# Designing a minibinder against the HNH endonuclease signature motif containing protein

The target is the HNH endonuclease signature motif containing protein from Tateyamaria sp.

Target sequence: MVGKRAPTVERFWEKVEVTDSDSCWNWQASTNGAGYGMLWSPEYGRKILAHRFSFEVANGPLPPNSLVLHSCDNRACVNPNHLRIGTFKDNVADIGRVEARRCATT

Starting design, a 94-residue minibinder: QKKREKERIIRRLHRLMSDMIQEMMNQLLQDIKNMSTEEKREAMMEFHTLTMETMKEFAKKLSSGEDAEEVAKEYVETFKSKLKKIHEKWKEAQ

This is the structural model for those sequences.
Amino acid sequence: MVGKRAPTVERFWEKVEVTDSDSCWNWQASTNGAGYGMLWSPEYGRKILAHRFSFEVANGPLPPNSLVLHSCDNRACVNPNHLRIGTFKDNVADIGRVEARRCATT
Amino acid sequence: QKKREKERIIRRLHRLMSDMIQEMMNQLLQDIKNMSTEEKREAMMEFHTLTMETMKEFAKKLSSGEDAEEVAKEYVETFKSKLKKIHEKWKEAQ
């Protein structure tokens, strides 16, 4: 018989500090080495990114080549209002802008 | 081609529906702002489950070849009706 495992959606919400629509919602469980929240998913049979799962609340399944990016600079945040879809190119461009800004101030 | 154009229309309607769902999430968060952390978690879990079911049914209906705008209208009204029940449940719990 299949074991009694809570579904991913239940496991996700029990580990989220839900505050309000404007504030960060901090992930309350393990993170990976880059600081992103991680969640074991019985349905997928692997660990998944918590913020990507959260973004799918309103957006449904995402294209395979997409990334979910933070607007708040808090990698552990899972508030969908602080998340946006992007591509690998968008992620590299964001890194470049941060690097360029840092160089301009030094 | 006409198939690629239909896919673009479907993606646009998906985005419009997603934007509406996000606005309604924010309204729910406002309605429950004074509840305990545990109650907020439960409300968001119910909301999330509803959106997952709605988006899944929407995608199935669109892939069956039905009119995308008609399908979108139907699913917006269905979603709003179900969401009202969630809001009423949580308002009565206060």

The structures and the binding effects below are all computed, not measured, and they may be wrong.

## M to I at position 25

Problem: Position 25 is in the binder's helix 1. What does the M to I mutation do to predicted binding?

Solution: It is expected to hurt, and by a large margin, so the starting design remains the best design so far. M25 rests against the target's P80, and with I25 the model no longer settles on a reliable placement. Isoleucine is shorter and branched, so it may not fill the space that flexible methionine does.

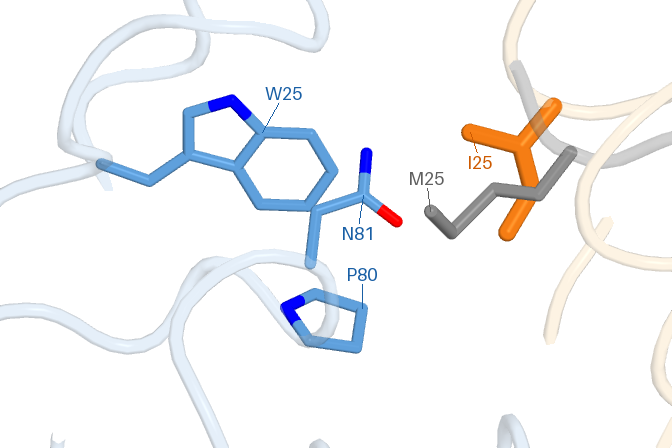
The M to I mutation at position 25, old side chain gray and new one orange, with target residues W25, P80 and N81 in blue. These views use one predicted model apiece and draw its polar contacts as dashes; a bond that most other predictions lack is treated as absent in the text.

## L to M at position 29 with T to Q at position 51

Problem: This mutant changes L29 in helix 1 and T51 in helix 2 together. How does the pair fare?

Solution: The predicted effect is strongly negative, and the pair is dropped. L29 touches the target's S21 and W25, while the T51 side chain hydrogen-bonds to the backbone of the target's V57. The mutant gives no dependable modelled complex in which to trace either contact. Since the mutations come together, the blame can't be divided.

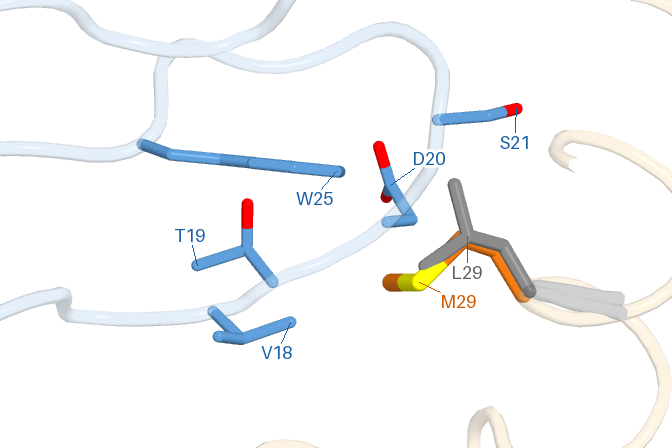
The L to M mutation at position 29, with target residues V18, T19, D20, S21 and W25.

## L to K at position 29

Problem: The same helix 1 position now takes a lysine, alone. Does a long, charged side chain suit it?

Solution: No: the calculation heavily disfavors it, and L29 stays. Leucine sits against the target's S21 and W25, and the lysine version has no trustworthy pose. A likely reason is that a positive charge is a poor replacement for a greasy side chain beside the W25 ring.

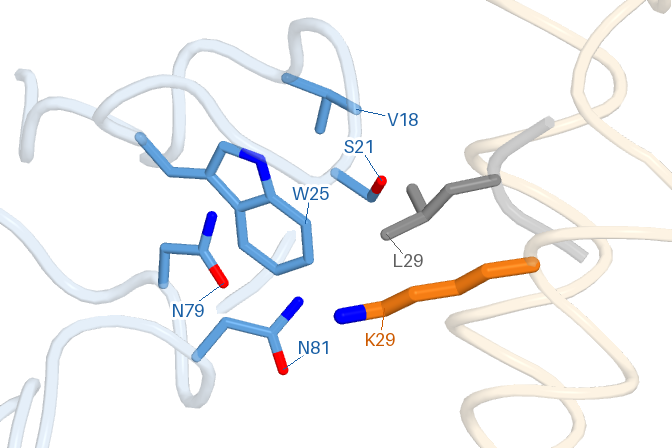
The L to K mutation at position 29, with target residues V18, S21, W25, N79 and N81.

## F to I at position 47

Problem: F47 is in helix 2. Can isoleucine, also hydrophobic, stand in for it?

Solution: The modelled interface deteriorates badly, so F47 is kept. Its one contact is with the target's V57, and the mutant's placement is too uncertain to show what replaces it. Isoleucine is smaller and lacks the aromatic ring, which may matter, though one lost contact hardly explains so large a drop.

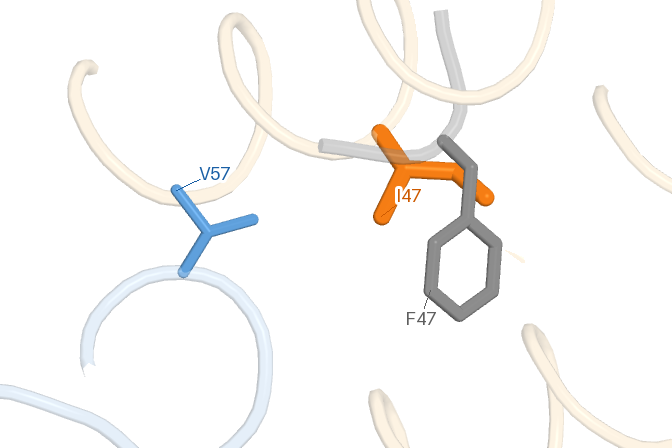
The F to I mutation at position 47, with target residue V57.

## T to Q at position 37

Problem: T37, in helix 2, has no steady contact with the target. What happens when it becomes glutamine?

Solution: The predicted effect is positive, and this mutant becomes the best design so far. The Q37 side chain hydrogen-bonds to the backbone of the target's V18 and lies against that residue. Elsewhere, the binder's M25 gains contact with the target's W25, while F47 loses V57. Glutamine's longer, polar side chain probably reaches what threonine can't.

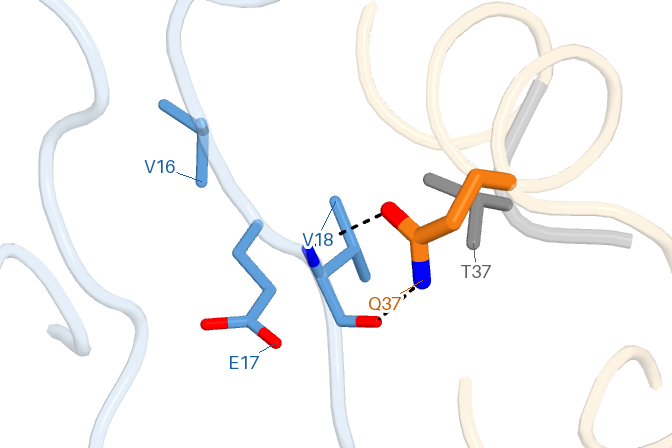
The T to Q mutation at position 37, with target residues V16, E17 and V18.

## S to A at position 18

Problem: With Q37 in place, S18 in helix 1 loses its hydroxyl group. Does that matter?

Solution: Hardly: the calculation sees practically no change, and S18 is retained. Serine touches the target's N59 and hydrogen-bonds to it; alanine keeps the touch but not the bond. The binder's Q22 meanwhile gains a hydrogen bond to the target's N81, which may offset the loss.

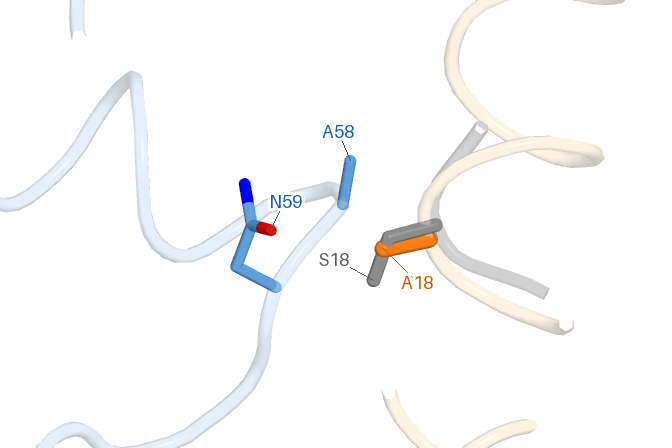
The S to A mutation at position 18, with target residues A58 and N59.

## Q to N at position 22

Problem: Q22 is in helix 1. What does shortening it to asparagine do?

Solution: Predicted binding is about level with before, so Q22 is kept. Glutamine makes only light contact with the target's A58, N59, P80 and N81, and asparagine grazes A58 alone. With so little contact to begin with, there is probably little to lose.

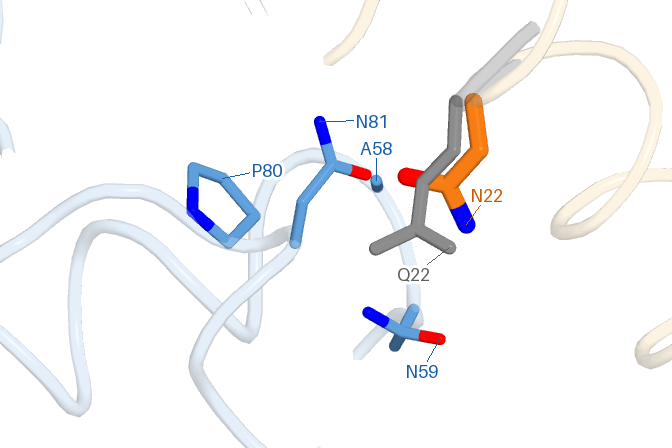
The Q to N mutation at position 22, with target residues A58, N59, P80 and N81.

## H to G at position 48

Problem: Glycine removes the whole side chain of H48 in helix 2. Can the interface manage without it?

Solution: The mutation is expected to hurt severely, and it is rejected. H48 lies among the target's V9, W13, F53 and V57 and hydrogen-bonds to W13. Glycine keeps only faint contact with V9 and V57. New contacts from the binder's M44, F47 and M55 don't make up for it, presumably because the lost side chain leaves a gap.

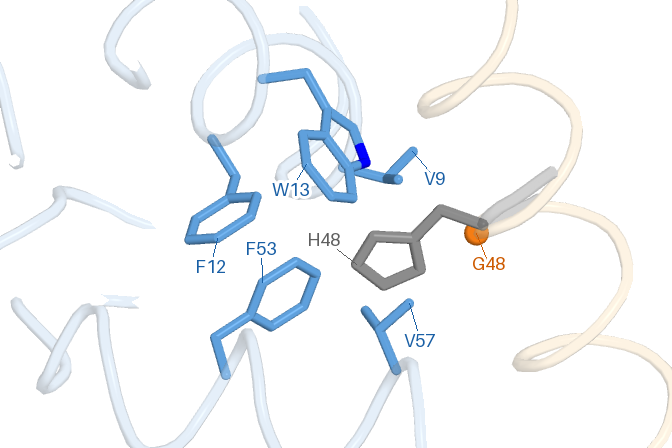
The H to G mutation at position 48, with target residues V9, F12, W13, F53 and V57.

## M to F at position 25

Problem: Position 25 now gets a large aromatic side chain. Does phenylalanine work in helix 1 here?

Solution: The calculation strongly disfavors this mutant, and M25 stays. Yet F25 keeps the target's W25 and P80 and adds A58. Losses appear elsewhere: the binder's N26 leaves the target's S21, R41 loses its bond to the V16 backbone, and H48 loses its bond to W13. The ring's bulk may disturb these neighbors, but the contacts don't settle it.

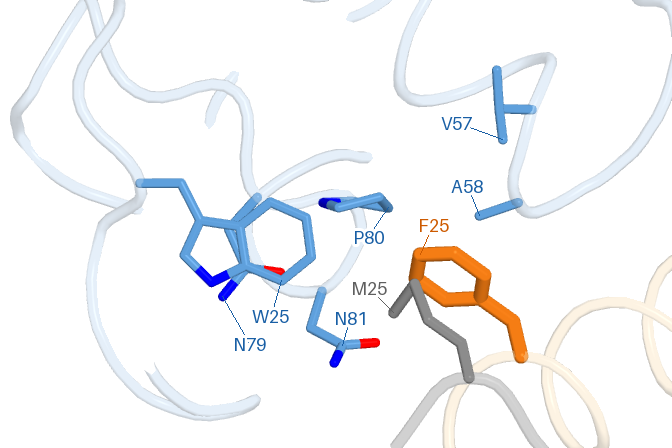
The M to F mutation at position 25, with target residues W25, V57, A58, N79, P80 and N81.

## M to A at position 25 with Q to I at position 37

Problem: One mutant trims M25 and also replaces Q37 with isoleucine. What is the combined effect?

Solution: It is sharply negative, and neither mutation is carried forward. M25 touches the target's W25 and P80, and Q37 bonds to the V18 backbone. No pose can be relied on for the mutant. Alanine is small and isoleucine can't hydrogen-bond through its side chain, so either could be at fault.

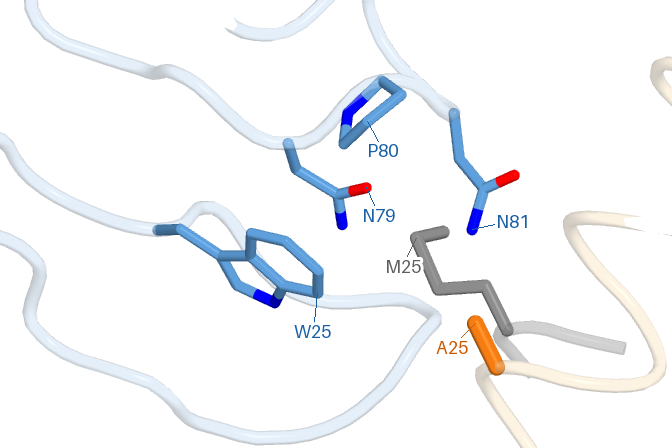
The M to A mutation at position 25, with target residues W25, N79, P80 and N81.

## Q to N at position 37

Problem: Asparagine has the same amide group as glutamine on a shorter side chain. Is the group enough at position 37?

Solution: Apparently not: the modelled interface deteriorates clearly, though less than in many mutants, and Q37 remains. N37 only skims the target's V18 and T19, without the hydrogen bond to V18. Reach seems to count here as well as polarity. Gains by the binder's Q22, K40 and M55 don't rescue the prediction.

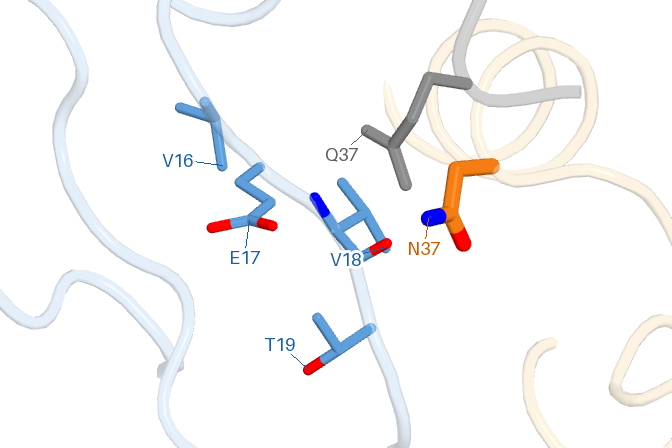
The Q to N mutation at position 37, with target residues V16, E17, V18 and T19.

## Q to E at position 37 with R to K at position 41

Problem: Two helix 2 residues change: Q37 gains a negative charge, and R41 becomes another positive residue. Does the pair hold up?

Solution: The pair is predicted to bind far worse and is discarded. Q37 bonds to the target's V18 backbone, and R41 to the backbones of W13 and V16. The model is unsure where the mutant sits, so the fate of those bonds is unknown, and this test alone can't say which mutation does the harm.

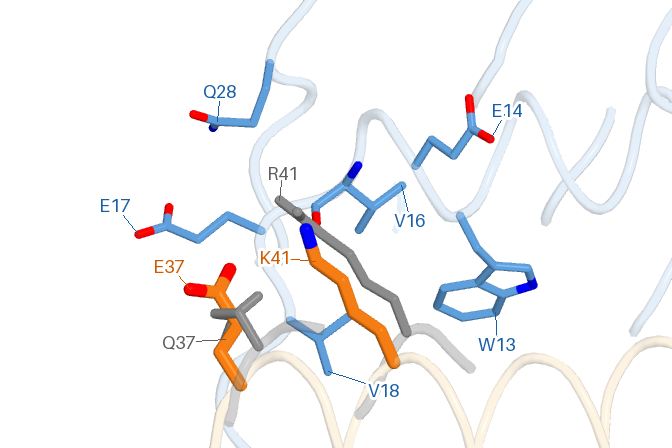
The R to K mutation at position 41 and the Q to E mutation at position 37, with target residues W13, E14, V16, E17, V18 and Q28.

## Q to E at position 37

Problem: Here glutamate replaces Q37 by itself. It is about the same size, so does the charge matter?

Solution: It seems to, as the predicted effect is again strongly negative, and Q37 stays. E37 makes no steady contact with the target, and the binder's R41 loses its bond to the V16 backbone. The negative charge may be unwelcome near the target's E17. This mutation is damaging alone, so the role of R41 to K remains open.

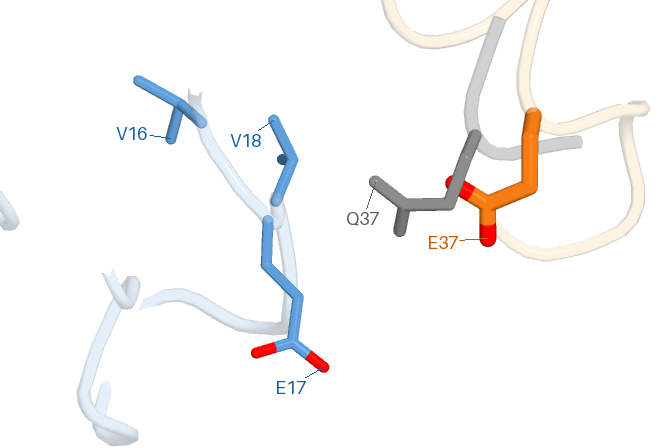
The Q to E mutation at position 37, with target residues V16, E17 and V18.

## S to Q at position 18 with H to V at position 48

Problem: Helix 1 gets a longer polar residue while helix 2 swaps histidine for valine. What follows?

Solution: A large predicted loss follows, and both original residues stay. S18 bonds to the target's N59, and H48 to its W13; the mutant has no convincing pose for comparison. Valine can't form a side-chain hydrogen bond, which may contribute, but the longer Q18 could be to blame too.

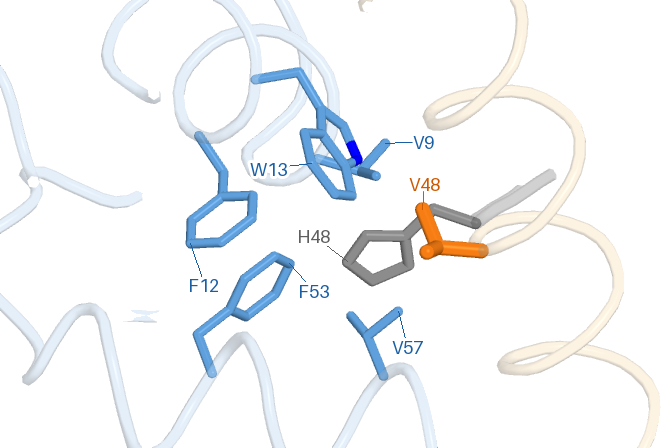
The H to V mutation at position 48, with target residues V9, F12, W13, F53 and V57.

## K to A at position 40

Problem: K40 is in helix 2. Is its long, charged side chain needed?

Solution: The calculation suggests so, ranking the alanine mutant far lower, and K40 is kept. Lysine lies along the target's V18. Alanine is too short to cover the same surface and has no charge, a plausible reason for the loss, although the uncertain pose hides the details.

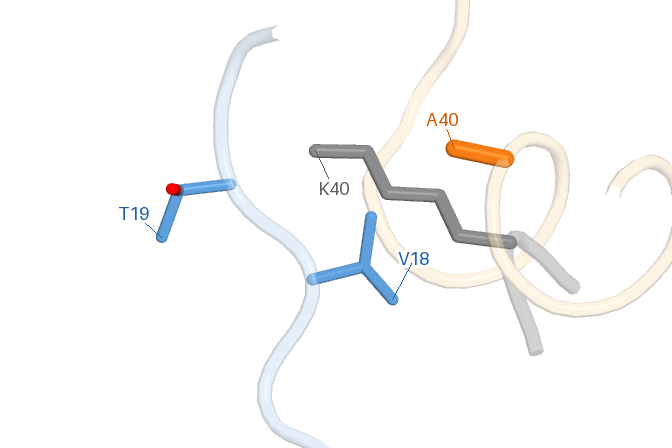
The K to A mutation at position 40, with target residues V18 and T19.

## R to Y at position 41

Problem: Tyrosine is large and can hydrogen-bond. Can it replace R41 in helix 2?

Solution: It is expected to hurt greatly, so the arginine stays. R41 bonds to the target's backbone at both W13 and V16 and rests against W13. Tyrosine lacks the positive charge and has fewer hydrogen-bonding groups, so it probably can't do both jobs. The model offers no firm pose to check this.

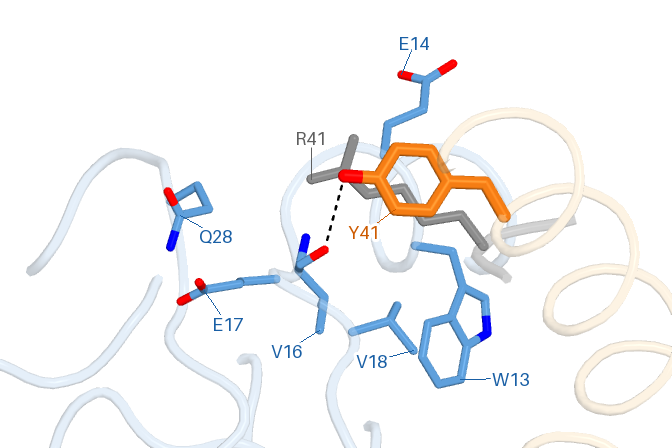
The R to Y mutation at position 41, with target residues W13, E14, V16, E17, V18 and Q28.

## I to L at position 21 with M to F at position 44

Problem: Both mutations, in helices 1 and 2, swap one hydrophobic residue for another. Is that a safe exchange?

Solution: Not by this prediction, which falls steeply; the best design so far is unchanged. I21 touches the target's A58, and M44 its W13. Shape may matter as much as greasiness, but the mutant lacks a reliable pose and the two mutations are never separated.

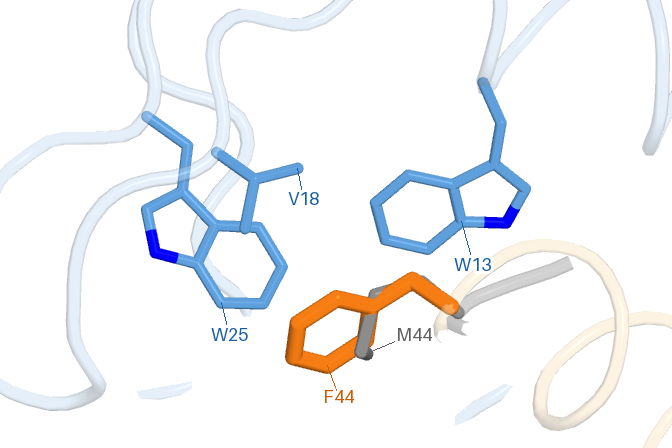
The M to F mutation at position 44, with target residues W13, V18 and W25.

## Q to D at position 22 with N to D at position 26

Problem: Two neighboring polar residues in helix 1 become negatively charged. How does the target's surface take it?

Solution: The pair is disfavored, plainly but not drastically, and is not adopted. D26 keeps N26's contact with the target's S21 and its hydrogen bond to N81, while D22 barely reaches A58. Shortening Q22 to N made little difference, so the added charge is a likelier cause, though the pair can't say at which position.

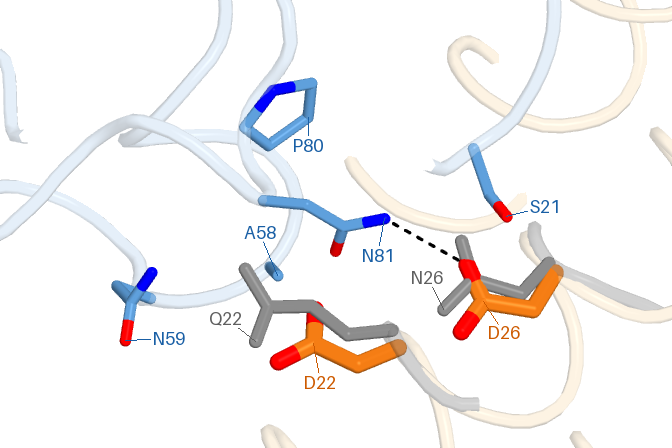
The N to D mutation at position 26 and the Q to D mutation at position 22, with target residues S21, A58, N59, P80 and N81.

## M to F at position 25 with L to A at position 83

Problem: Phenylalanine returns at position 25, now with L83 in helix 3 trimmed to alanine. Does the partner change the result?

Solution: The modelled interface improves, and this mutant is the new best design so far. F25 touches the target's W25, V57, A58 and P80. The binder's M44 gains W25, and M52 gains E56 and G60, against lost contacts from N26, M45 and H48. Position 83 touches the target neither before nor after, so its part is unexplained. F25 did badly without A83, and A83 is untested alone, so the credit belongs to the pair.

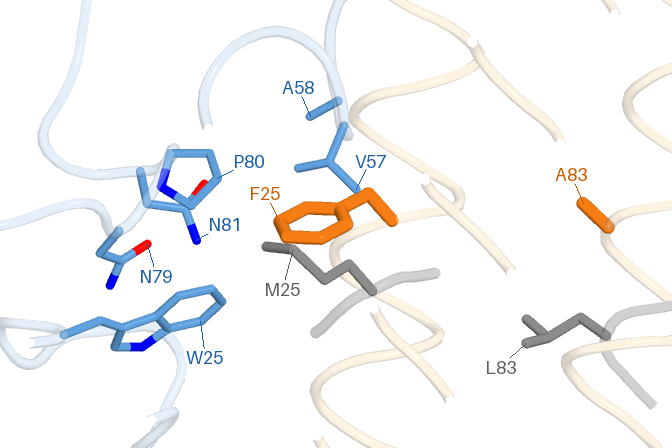
The M to F mutation at position 25 and the L to A mutation at position 83, with target residues W25, V57, A58, N79, P80 and N81.

## The final design

The last mutant is the best overall, carrying F25, Q37 and A83, and is predicted to bind far better than the starting design.

Final design: QKKREKERIIRRLHRLMSDMIQEMFNQLLQDIKNMSQEEKREAMMEFHTLTMETMKEFAKKLSSGEDAEEVAKEYVETFKSKAKKIHEKWKEAQ

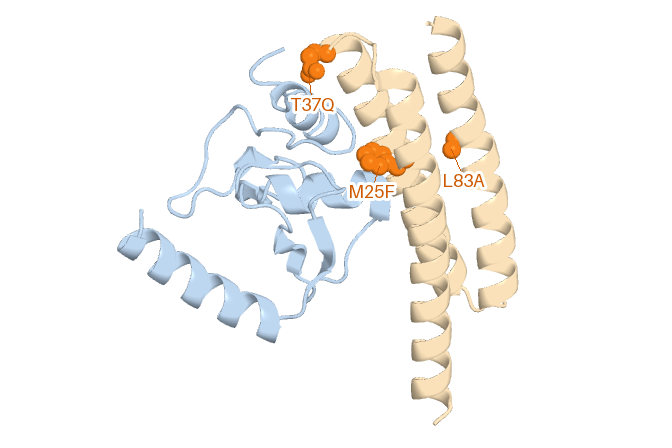
The whole final complex, target pale blue and binder pale orange, with the side chains that differ from the start as orange spheres.

## What this target wants from a binder

The predictions favor two binder helices that combine greasy contacts with well-placed polar ones. In helix 1, position 29 wants a hydrophobic side chain against the target's S21 and W25; lysine fails there. Position 25 faces W25 and P80, and favors phenylalanine only alongside A83; without it, methionine is the better choice. Positions 18 and 22 tolerate a small trim, but acidic residues at 22 and 26 together are best avoided.

In helix 2, position 37 wants glutamine, long and uncharged, to reach the V18 backbone: asparagine falls short and glutamate does worse. Position 40 favors lysine over alanine, and position 41 arginine over tyrosine, with lysine there unresolved. Position 48 needs a real side chain, and histidine, bonded to W13, is the best one tried. Phenylalanine is preferred to isoleucine at position 47. The original residues at 21, 44 and 51 are the safer choice, though they were changed only in pairs.